Mutating a nanobody against a HAD family hydrolase

Target, a HAD family hydrolase or one domain of it: MARSSRRALVNAQADGWTCVIVTNGRTIQQETKIRNPGLDRLVQGWVVSEAVGHKKPEPEIFQAAAAAVGLPLPGAWVIGDSPHADIAGADALGLRSVWVTDGRPWTQGSYEPTHTAPDVASAINHAIGTRP

Starting nanobody: QVQLVESGGGLVQAGGSLRLSCAASRSTLSGYIVGWYRQAPGKQRELVADIYIFGRTKYADSVKGRFTIARDNAKNTAYLQMNSLKPEDTAVYYCNARDYANPDENLWGQGTQVTVSS

The two are predicted to dock like this:
Amino acid sequence: MARSSRRALVNAQADGWTCVIVTNGRTIQQETKIRNPGLDRLVQGWVVSEAVGHKKPEPEIFQAAAAAVGLPLPGAWVIGDSPHADIAGADALGLRSVWVTDGRPWTQGSYEPTHTAPDVASAINHAIGTRP
Amino acid sequence: QVQLVESGGGLVQAGGSLRLSCAASRSTLSGYIVGWYRQAPGKQRELVADIYIFGRTKYADSVKGRFTIARDNAKNTAYLQMNSLKPEDTAVYYCNARDYANPDENLWGQGTQVTVSS
Repeated sequence: MARSSRRALVNAQADGWTCVIVTNGRTIQQETKIRNPGLDRLVQGWVVSEAVGHKKPEPEIFQAAAAAVGLPLPGAWVIGDSPHADIAGADALGLRSVWVTDGRPWTQGSYEPTHTAPDVASAINHAIGTRP
Repeated sequence: QVQLVESGGGLVQAGGSLRLSCAASRSTLSGYIVGWYRQAPGKQRELVADIYIFGRTKYADSVKGRFTIARDNAKNTAYLQMNSLKPEDTAVYYCNARDYANPDENLWGQGTQVTVSS
């Protein structure tokens, strides 16, 4: 995990944000990917599509993420690199989003992110600059 | 389906303490948001406390600072520690479990009576 991403998550937590990982995949595999680098100590929760029975961009997995940590979903930011899974998912729920470009252009015509950022750390730093 | 059994209720003097337990069987509580609700005679059932999957807790204003919810996944049990009890805490207390993937679907225990005399 990049040091700048770790710093951004620490800063988000210090500013009172609740960070939740929303991932499509198998439960054991995804939890291992979260725990091995110590990410479980930098976020306040996670949901995995296999365990929820729904995957991004379906609204149910985002709703399950909010439920898992006991917070309301309205006012949340969705940060991700997938136009379809992350940004379309956020758009369908009326949530703000930051698309992590990694140097790619935005090519979707029917929805767009609230903001774009070149990497995850920049995306997190943008979201925490707004109030929860 | 998870099944919930409450215990620890009883009669206690005002200012006293009780610890309620909610034991789960047939499945684990680890995937459930666990709550305690109470219902006094002639009143609506009200939330007392919730504990979420990753440990966040919420309390009704009327019990903040006096009650503590906790879970012990190794014992498959959730607890409500009730201190500084008041006569208005008298109610049937129910354990509740909600699957975080389907939080509108609630599972309920049978209830345990708590009576606080003045």

The target site is largely nonpolar. It comprises helical Ala51, Val52, Ala64, Ala67, Ala68 and Val69, strand residues Gly45, Trp46 and Val47, and loop residues Gln44, Gly70 and Leu71. The nanobody meets it with Ile33 in CDR1, Tyr52, Ile53, Phe54, Arg56 and Lys58 in CDR2, and Tyr100 and Ala101 in CDR3. Numbering is sequential along each chain, and every mutation is in the nanobody.

All structures and binding effects here are computed, not measured. Each variant is built on the running best and compared with it.

What do p.Tyr52Thr and p.Asn102Ser do to the starting design?

Result: The variant ranks far higher and becomes the running best. Tyr52 lay against target Val69 and Gly70, whereas the smaller Thr52 touches Ala68 and Val69 and hydrogen-bonds to the Ala68 backbone. Nanobody Arg56 trades target Leu71 for hydrogen bonds to Thr18 and the Val69 backbone. Nanobody Ile53 loses its backbone bond to target Ala68, and Phe54 leaves target Gln44. CDR3 position 102 has no steady contact either way, so the CDR2 rearrangement may explain the gain, though neither mutation is isolated.

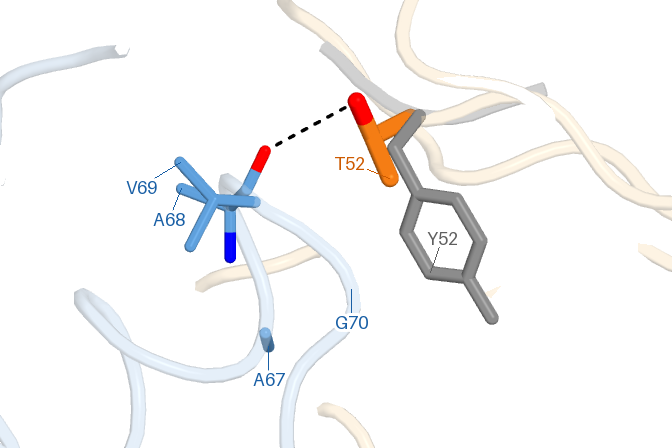
p.Tyr52Thr beside target Ala68, Val69 and Gly70, with the old side chain gray, the new one orange and target residues blue. Only one of the repeated predictions is pictured each time, with dashes for its possible hydrogen bonds; the discussion ignores those that don't recur across predictions.

How does CDR3 take p.Tyr100Ser with p.Pro103Arg?

Result: Predicted binding is sharply reduced, and no reliable pose emerges. In the running best, Tyr100 covers target Val47, Val52, Ala64 and Ala68, and Pro103 rests on target Ala67. Serine is probably too small and polar for that patch, but arginine may contribute to the loss.

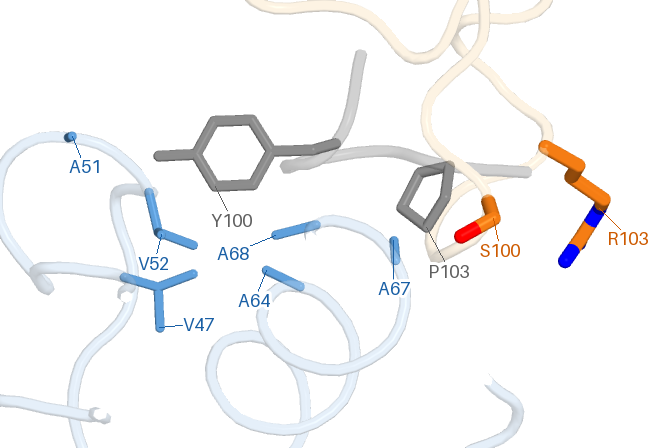
p.Tyr100Ser and p.Pro103Arg, laid onto the earlier pose, near target Val47, Val52, Ala64 and Ala67.

What follows from p.Thr52Phe and p.Arg56Tyr?

Result: This pair underperforms in silico. Phe52 reaches target Val69 and Gly70 but cannot make threonine's hydrogen bond. Tyr56 lies against target Gln44 and Val69 and bonds to the Gln44 backbone, which may not repay the loss of arginine's bonds to Thr18 and Val69.

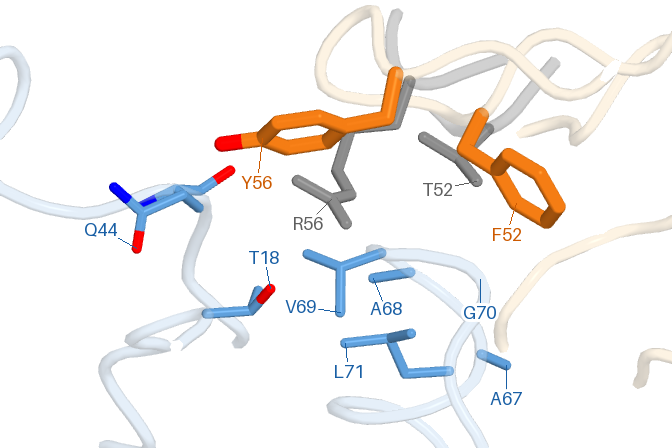
p.Thr52Phe and p.Arg56Tyr with target Thr18, Gln44, Val69 and Gly70.

And if p.Thr52Phe comes with p.Asp104Asn?

Result: The modelled interface improves, and both mutations are kept. Phe52 again covers target Val69 and Gly70. Nanobody Ile53 regains its backbone bond to target Ala68, Phe54 returns to target Gln44, and Arg56 moves from target Thr18 and Val69 back to Leu71. Asn104 removes a CDR3 negative charge without making steady contact. The contrast with the previous variant suggests that Tyr56 hurts, Asn104 helps, or both.

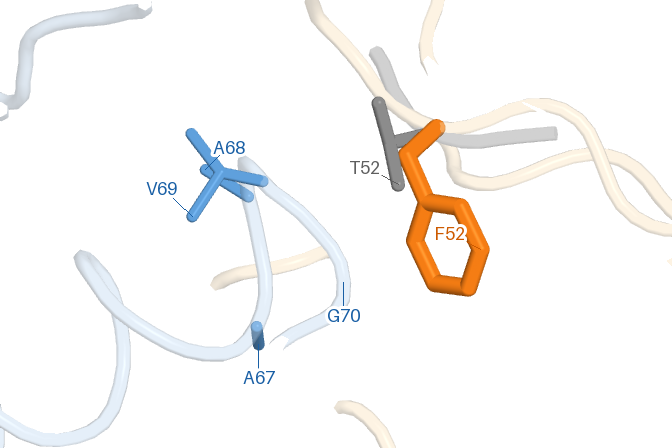
p.Thr52Phe next to target Ala68, Val69 and Gly70.

What is the effect of p.Ile33Pro plus p.Pro103Lys?

Result: The variant ranks far lower, with no dependable placement on the target. Ile33 and Pro103 both supplied nonpolar contact to target Ala67. Proline might distort the backbone at 33, while lysine brings a charge and greater flexibility to 103.

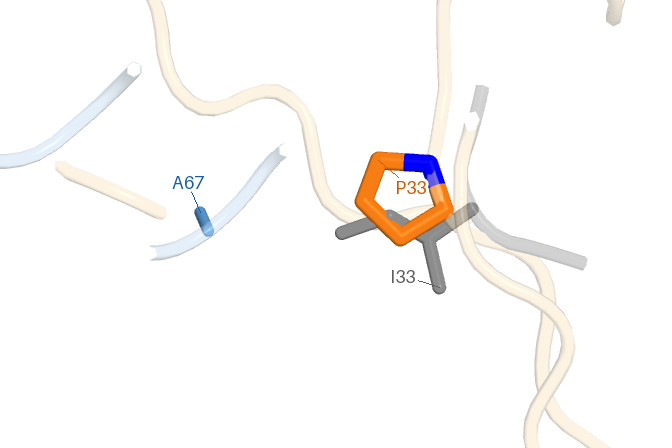
p.Ile33Pro beside target Ala67.

What happens with p.Asp99His alone?

Result: It is predicted to boost binding and joins the running best. Neither residue at this CDR3 position touches the target steadily, but neighbouring Tyr100 gains contact with target Ala67. The benefit is presumably indirect, through loop shape or the removal of a negative charge.

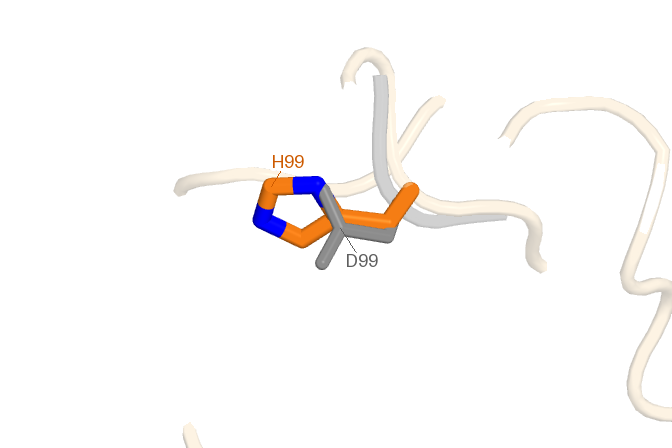
p.Asp99His, with no target residue close enough to be drawn.

How do p.Ile33Asp and p.Phe54Tyr fare?

Result: They underperform badly in silico, leaving the pose uncertain. Aspartate puts a charge where Ile33 met the methyl group of target Ala67. Tyrosine adds a hydroxyl to the ring that lay on target Gly45, Trp46 and Ala68. Either could be costly to bury.

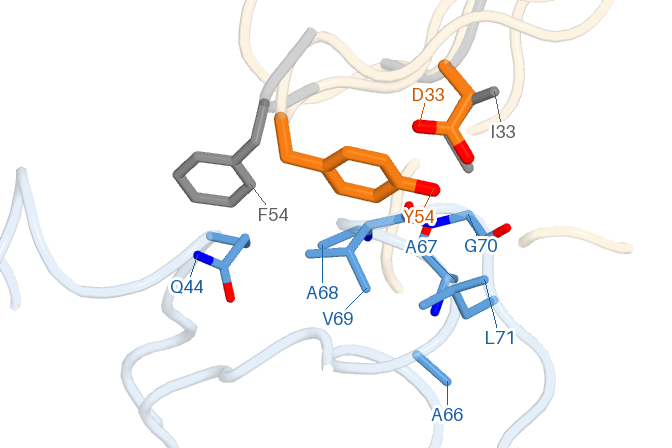
p.Phe54Tyr and p.Ile33Asp, laid onto the earlier pose, near target Gln44, Ala67 and Ala68.

What comes of p.Ile53Met with p.Pro103Tyr?

Result: Predicted binding is reduced. Met53 preserves isoleucine's packing and backbone bond with target Ala68, and nanobody Arg56 gains a bond to the target Gly70 backbone. However, Tyr103 lacks proline's contact with target Ala67, and Tyr100 loses that alanine too. This points tentatively to the CDR3 mutation.

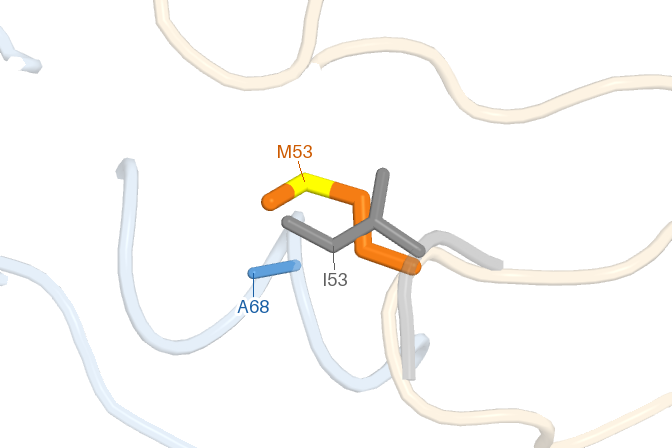
p.Ile53Met beside target Ala68.

Where do p.Phe52Met and p.Tyr100Ile leave the design?

Result: The modelled interface deteriorates markedly. Met52 keeps target Gly70 but loses Val69, while Ile100 keeps target Ala64, Ala67 and Ala68 but loses Val47 and Val52. Nanobody Ile53 also gives up its backbone bond, although Arg56 gains one to the target Val69 backbone. Both replacements are nonpolar, yet they seem to cover less than the rings did.

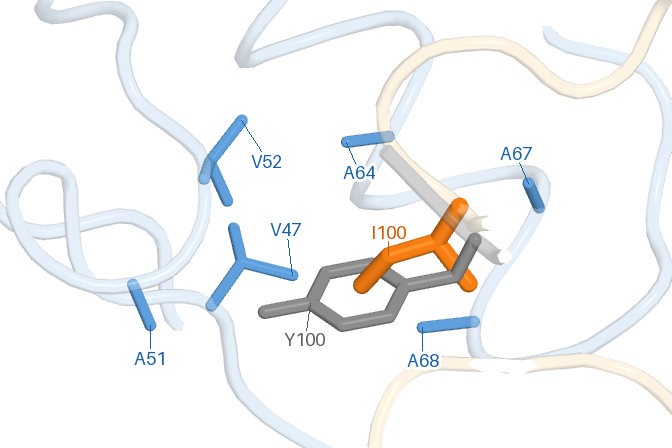
p.Tyr100Ile among target Val47, Val52, Ala64, Ala67 and Ala68.

What about p.Ile33Val and p.Phe52Leu?

Result: The pair ranks much lower and cannot be positioned with confidence. Valine is a carbon shorter than the isoleucine that touched target Ala67, and leucine lacks the flat face that phenylalanine offered target Val69 and Gly70. Shape may matter as much as hydrophobicity, though the two effects cannot be separated.

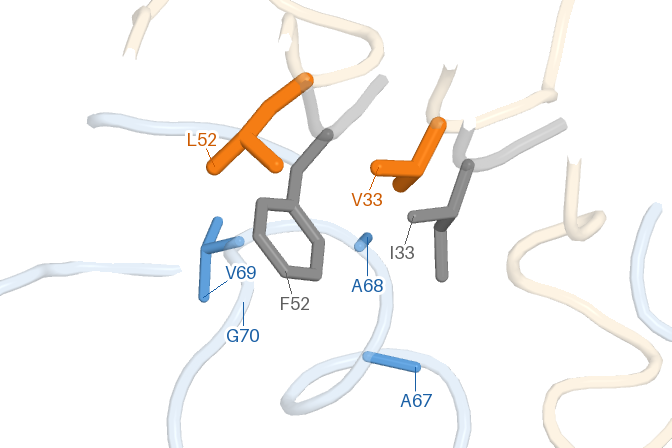
p.Phe52Leu and p.Ile33Val with target Ala67, Val69 and Gly70.

What does p.Tyr100Leu do by itself?

Result: It is predicted to diminish binding greatly. Like isoleucine, leucine touches target Ala64, Ala67 and Ala68 but misses Val47 and Val52. Nanobody Pro103 also comes away from target Ala67. This single mutation suggests that position 100 needs a ring's reach to span the patch.

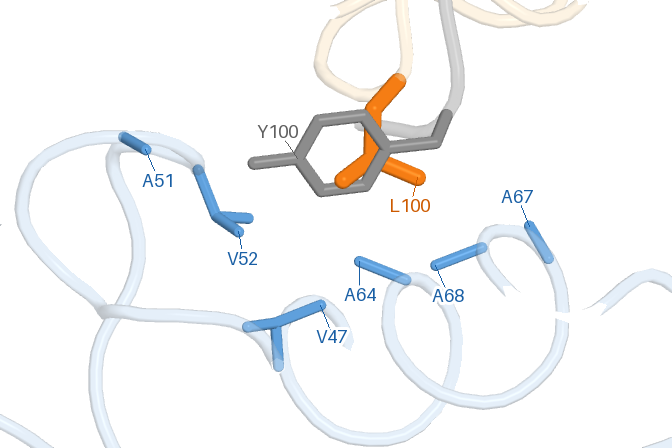
p.Tyr100Leu among target Val47, Val52, Ala64, Ala67 and Ala68.

How does the interface respond to p.Ile33Glu and p.Phe54Asn?

Result: Predicted binding is heavily reduced, with no trustworthy pose. Glutamate replaces the hydrocarbon facing target Ala67, and a small amide replaces the ring on target Gly45, Trp46 and Ala68. Both seem poorly matched to a nonpolar surface.

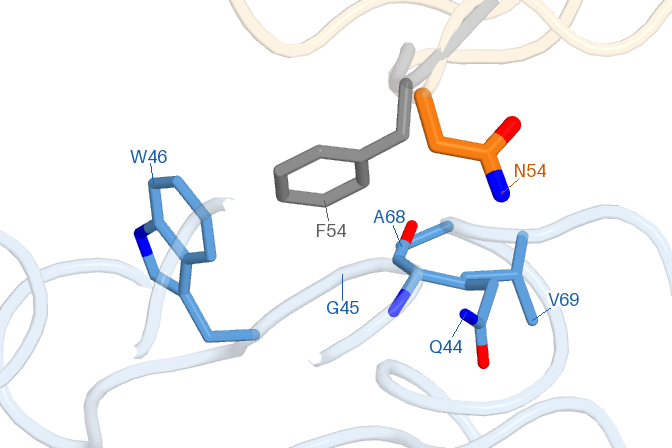
p.Phe54Asn, laid onto the earlier pose, near target Gly45, Trp46 and Ala68.

What changes with just p.Phe54Leu?

Result: The variant ranks far lower, and its pose is unresolved. Leucine is still hydrophobic, so the likely loss is the broad ring lying across target Gly45, Trp46 and Ala68. Glycine has no side chain, which lets a flat ring sit close to the strand.

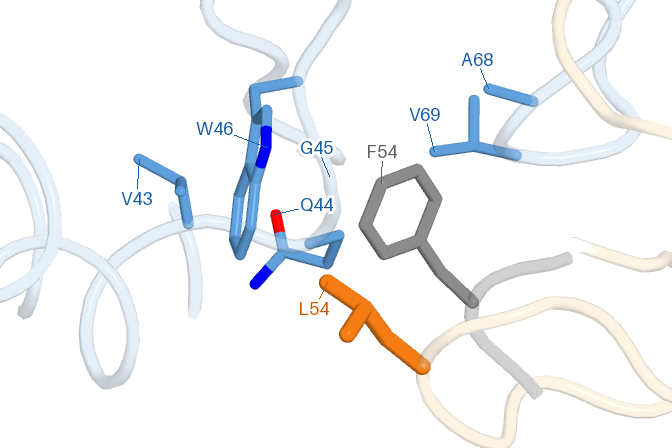
p.Phe54Leu beside target Gly45, Trp46 and Ala68.

How do p.Ile53Leu and p.Ala101Val compare with the running best?

Result: They outperform it in silico and are carried forward. Leu53 retains the packing and backbone bond with target Ala68, and Val101 touches target Val52 just as alanine did. The larger valine may fit more snugly, but the unchanged partners do not reveal which mutation helps.

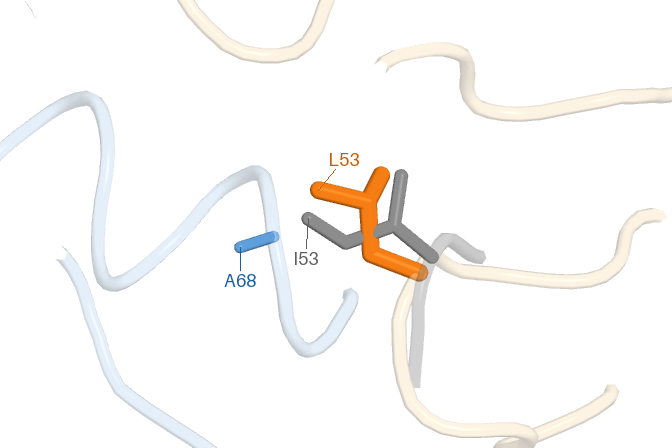
p.Ile53Leu beside target Ala68.

What happens when p.Leu53Val accompanies p.Tyr100Arg?

Result: The design underperforms by a wide margin and has no credible pose. Valine shortens the side chain that met target Ala68. Arginine is long, but it brings a charge to the hydrocarbon of target Val47, Val52, Ala64 and Ala68, making it the likelier cause.

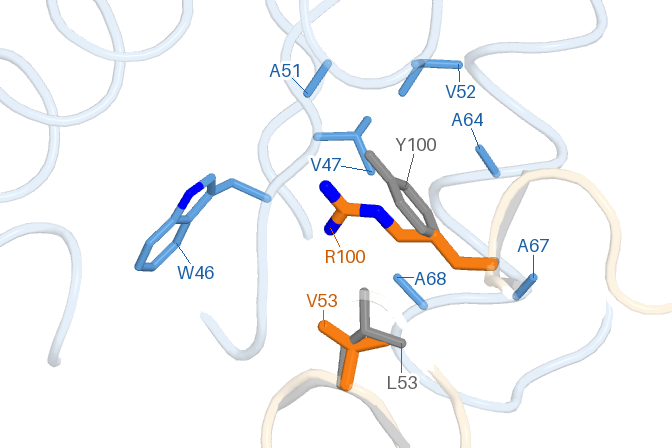
p.Tyr100Arg and p.Leu53Val with target Val47, Val52, Ala64 and Ala68.

What do p.Phe52Leu and p.Leu53Ser do to CDR2?

Result: A steep fall in binding is predicted, and the placement is unreliable. The ring over target Val69 and Gly70 goes, along with the nonpolar side chain against target Ala68. Serine could still form a backbone bond but offers little packing surface.

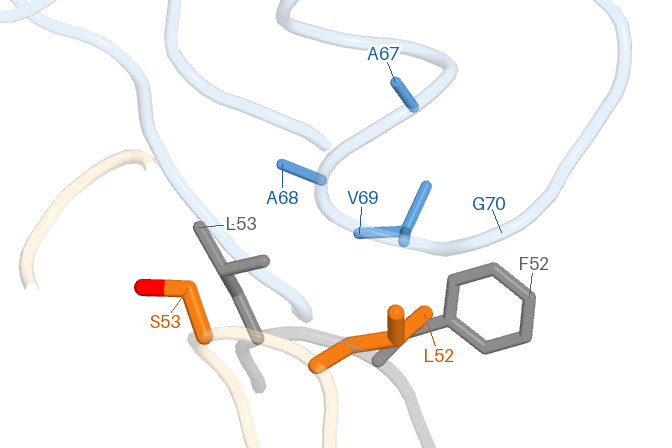
p.Phe52Leu and p.Leu53Ser near target Ala68, Val69 and Gly70.

What is the outcome of p.Tyr100Phe with p.Pro103Arg?

Result: The variant ranks far lower. Phe100 still touches target Val47, Val52, Ala64 and Ala68, and Arg103 still touches target Ala67, so the contacts do not explain it. The missing hydroxyl, the added charge or the loss of proline's rigidity could each matter.

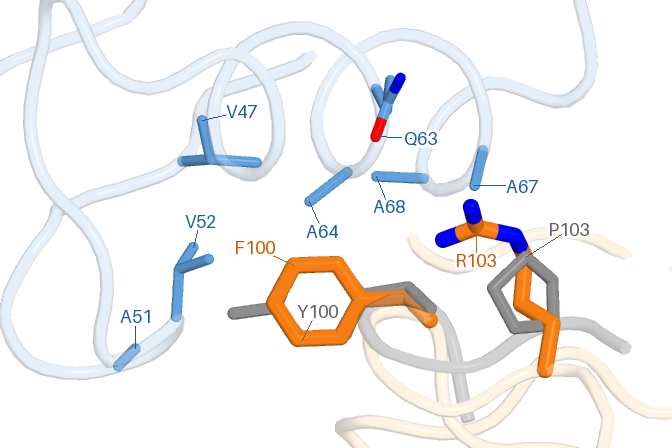
p.Tyr100Phe and p.Pro103Arg with target Val47, Val52, Ala64, Ala67 and Ala68.

How does the design fare with p.Phe54Asn and p.Lys58His?

Result: Predicted binding is greatly reduced, and no convincing pose is found. Asparagine removes the ring from target Gln44, Gly45, Trp46 and Ala68, and histidine may be too short for lysine's hydrogen bond to the target Gly70 backbone. Since replacing Phe54 alone already ranks far lower, the cost of His58 is unknown.

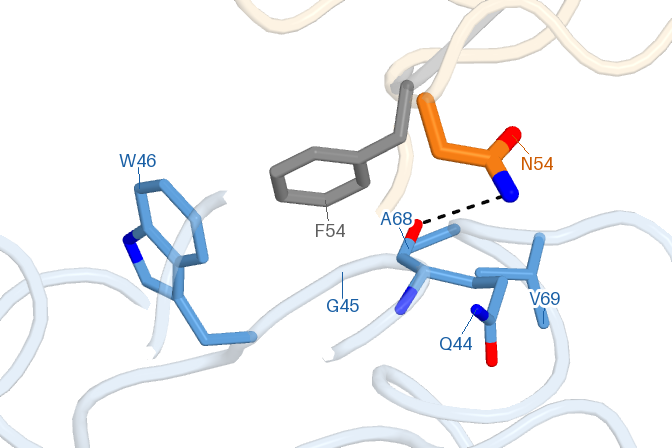
p.Phe54Asn beside target Gln44, Gly45, Trp46 and Ala68.

The overall best design differs from the start by p.Tyr52Phe, p.Ile53Leu, p.Asp99His, p.Ala101Val, p.Asn102Ser and p.Asp104Asn. It ranks far higher than the starting nanobody, and its interface is modelled with confidence.

Final nanobody: QVQLVESGGGLVQAGGSLRLSCAASRSTLSGYIVGWYRQAPGKQRELVADIFLFGRTKYADSVKGRFTIARDNAKNTAYLQMNSLKPEDTAVYYCNARHYVSPNENLWGQGTQVTVSS

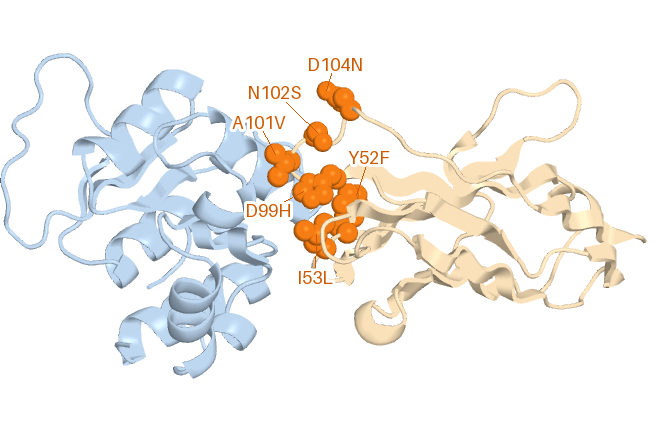
The final complex, with the target pale blue, the nanobody pale orange and side chains that differ from the start as orange spheres.

What does this target want from a binder?

The predictions favor broad rings on its nonpolar surface. The clearest cases are nanobody Phe54 on target Gly45, Trp46 and Ala68, and nanobody Tyr100 reaching from target Ala64 and Ala68 to Val47 and Val52. Leucine alone at either position ranks far lower. At nanobody position 52, phenylalanine over target Val69 and Gly70 is favored, although threonine also does well with different contacts.

Around the rings, the favored nanobody residues are nonpolar: Ile33 and Pro103 on target Ala67, Leu53 on target Ala68, and Val101 on target Val52. The hydrogen bonds go to the target backbone, from the main chain of Leu53 to Ala68 and from Arg56 and Lys58 to Gly70. Away from direct contact, the models prefer histidine to aspartate at nanobody position 99.

The predictions argue against shrinking the rings at nanobody positions 54 and 100, and against charged or small polar side chains at 33, 53, 54, 100 and 103, although that second lesson rests on paired mutations.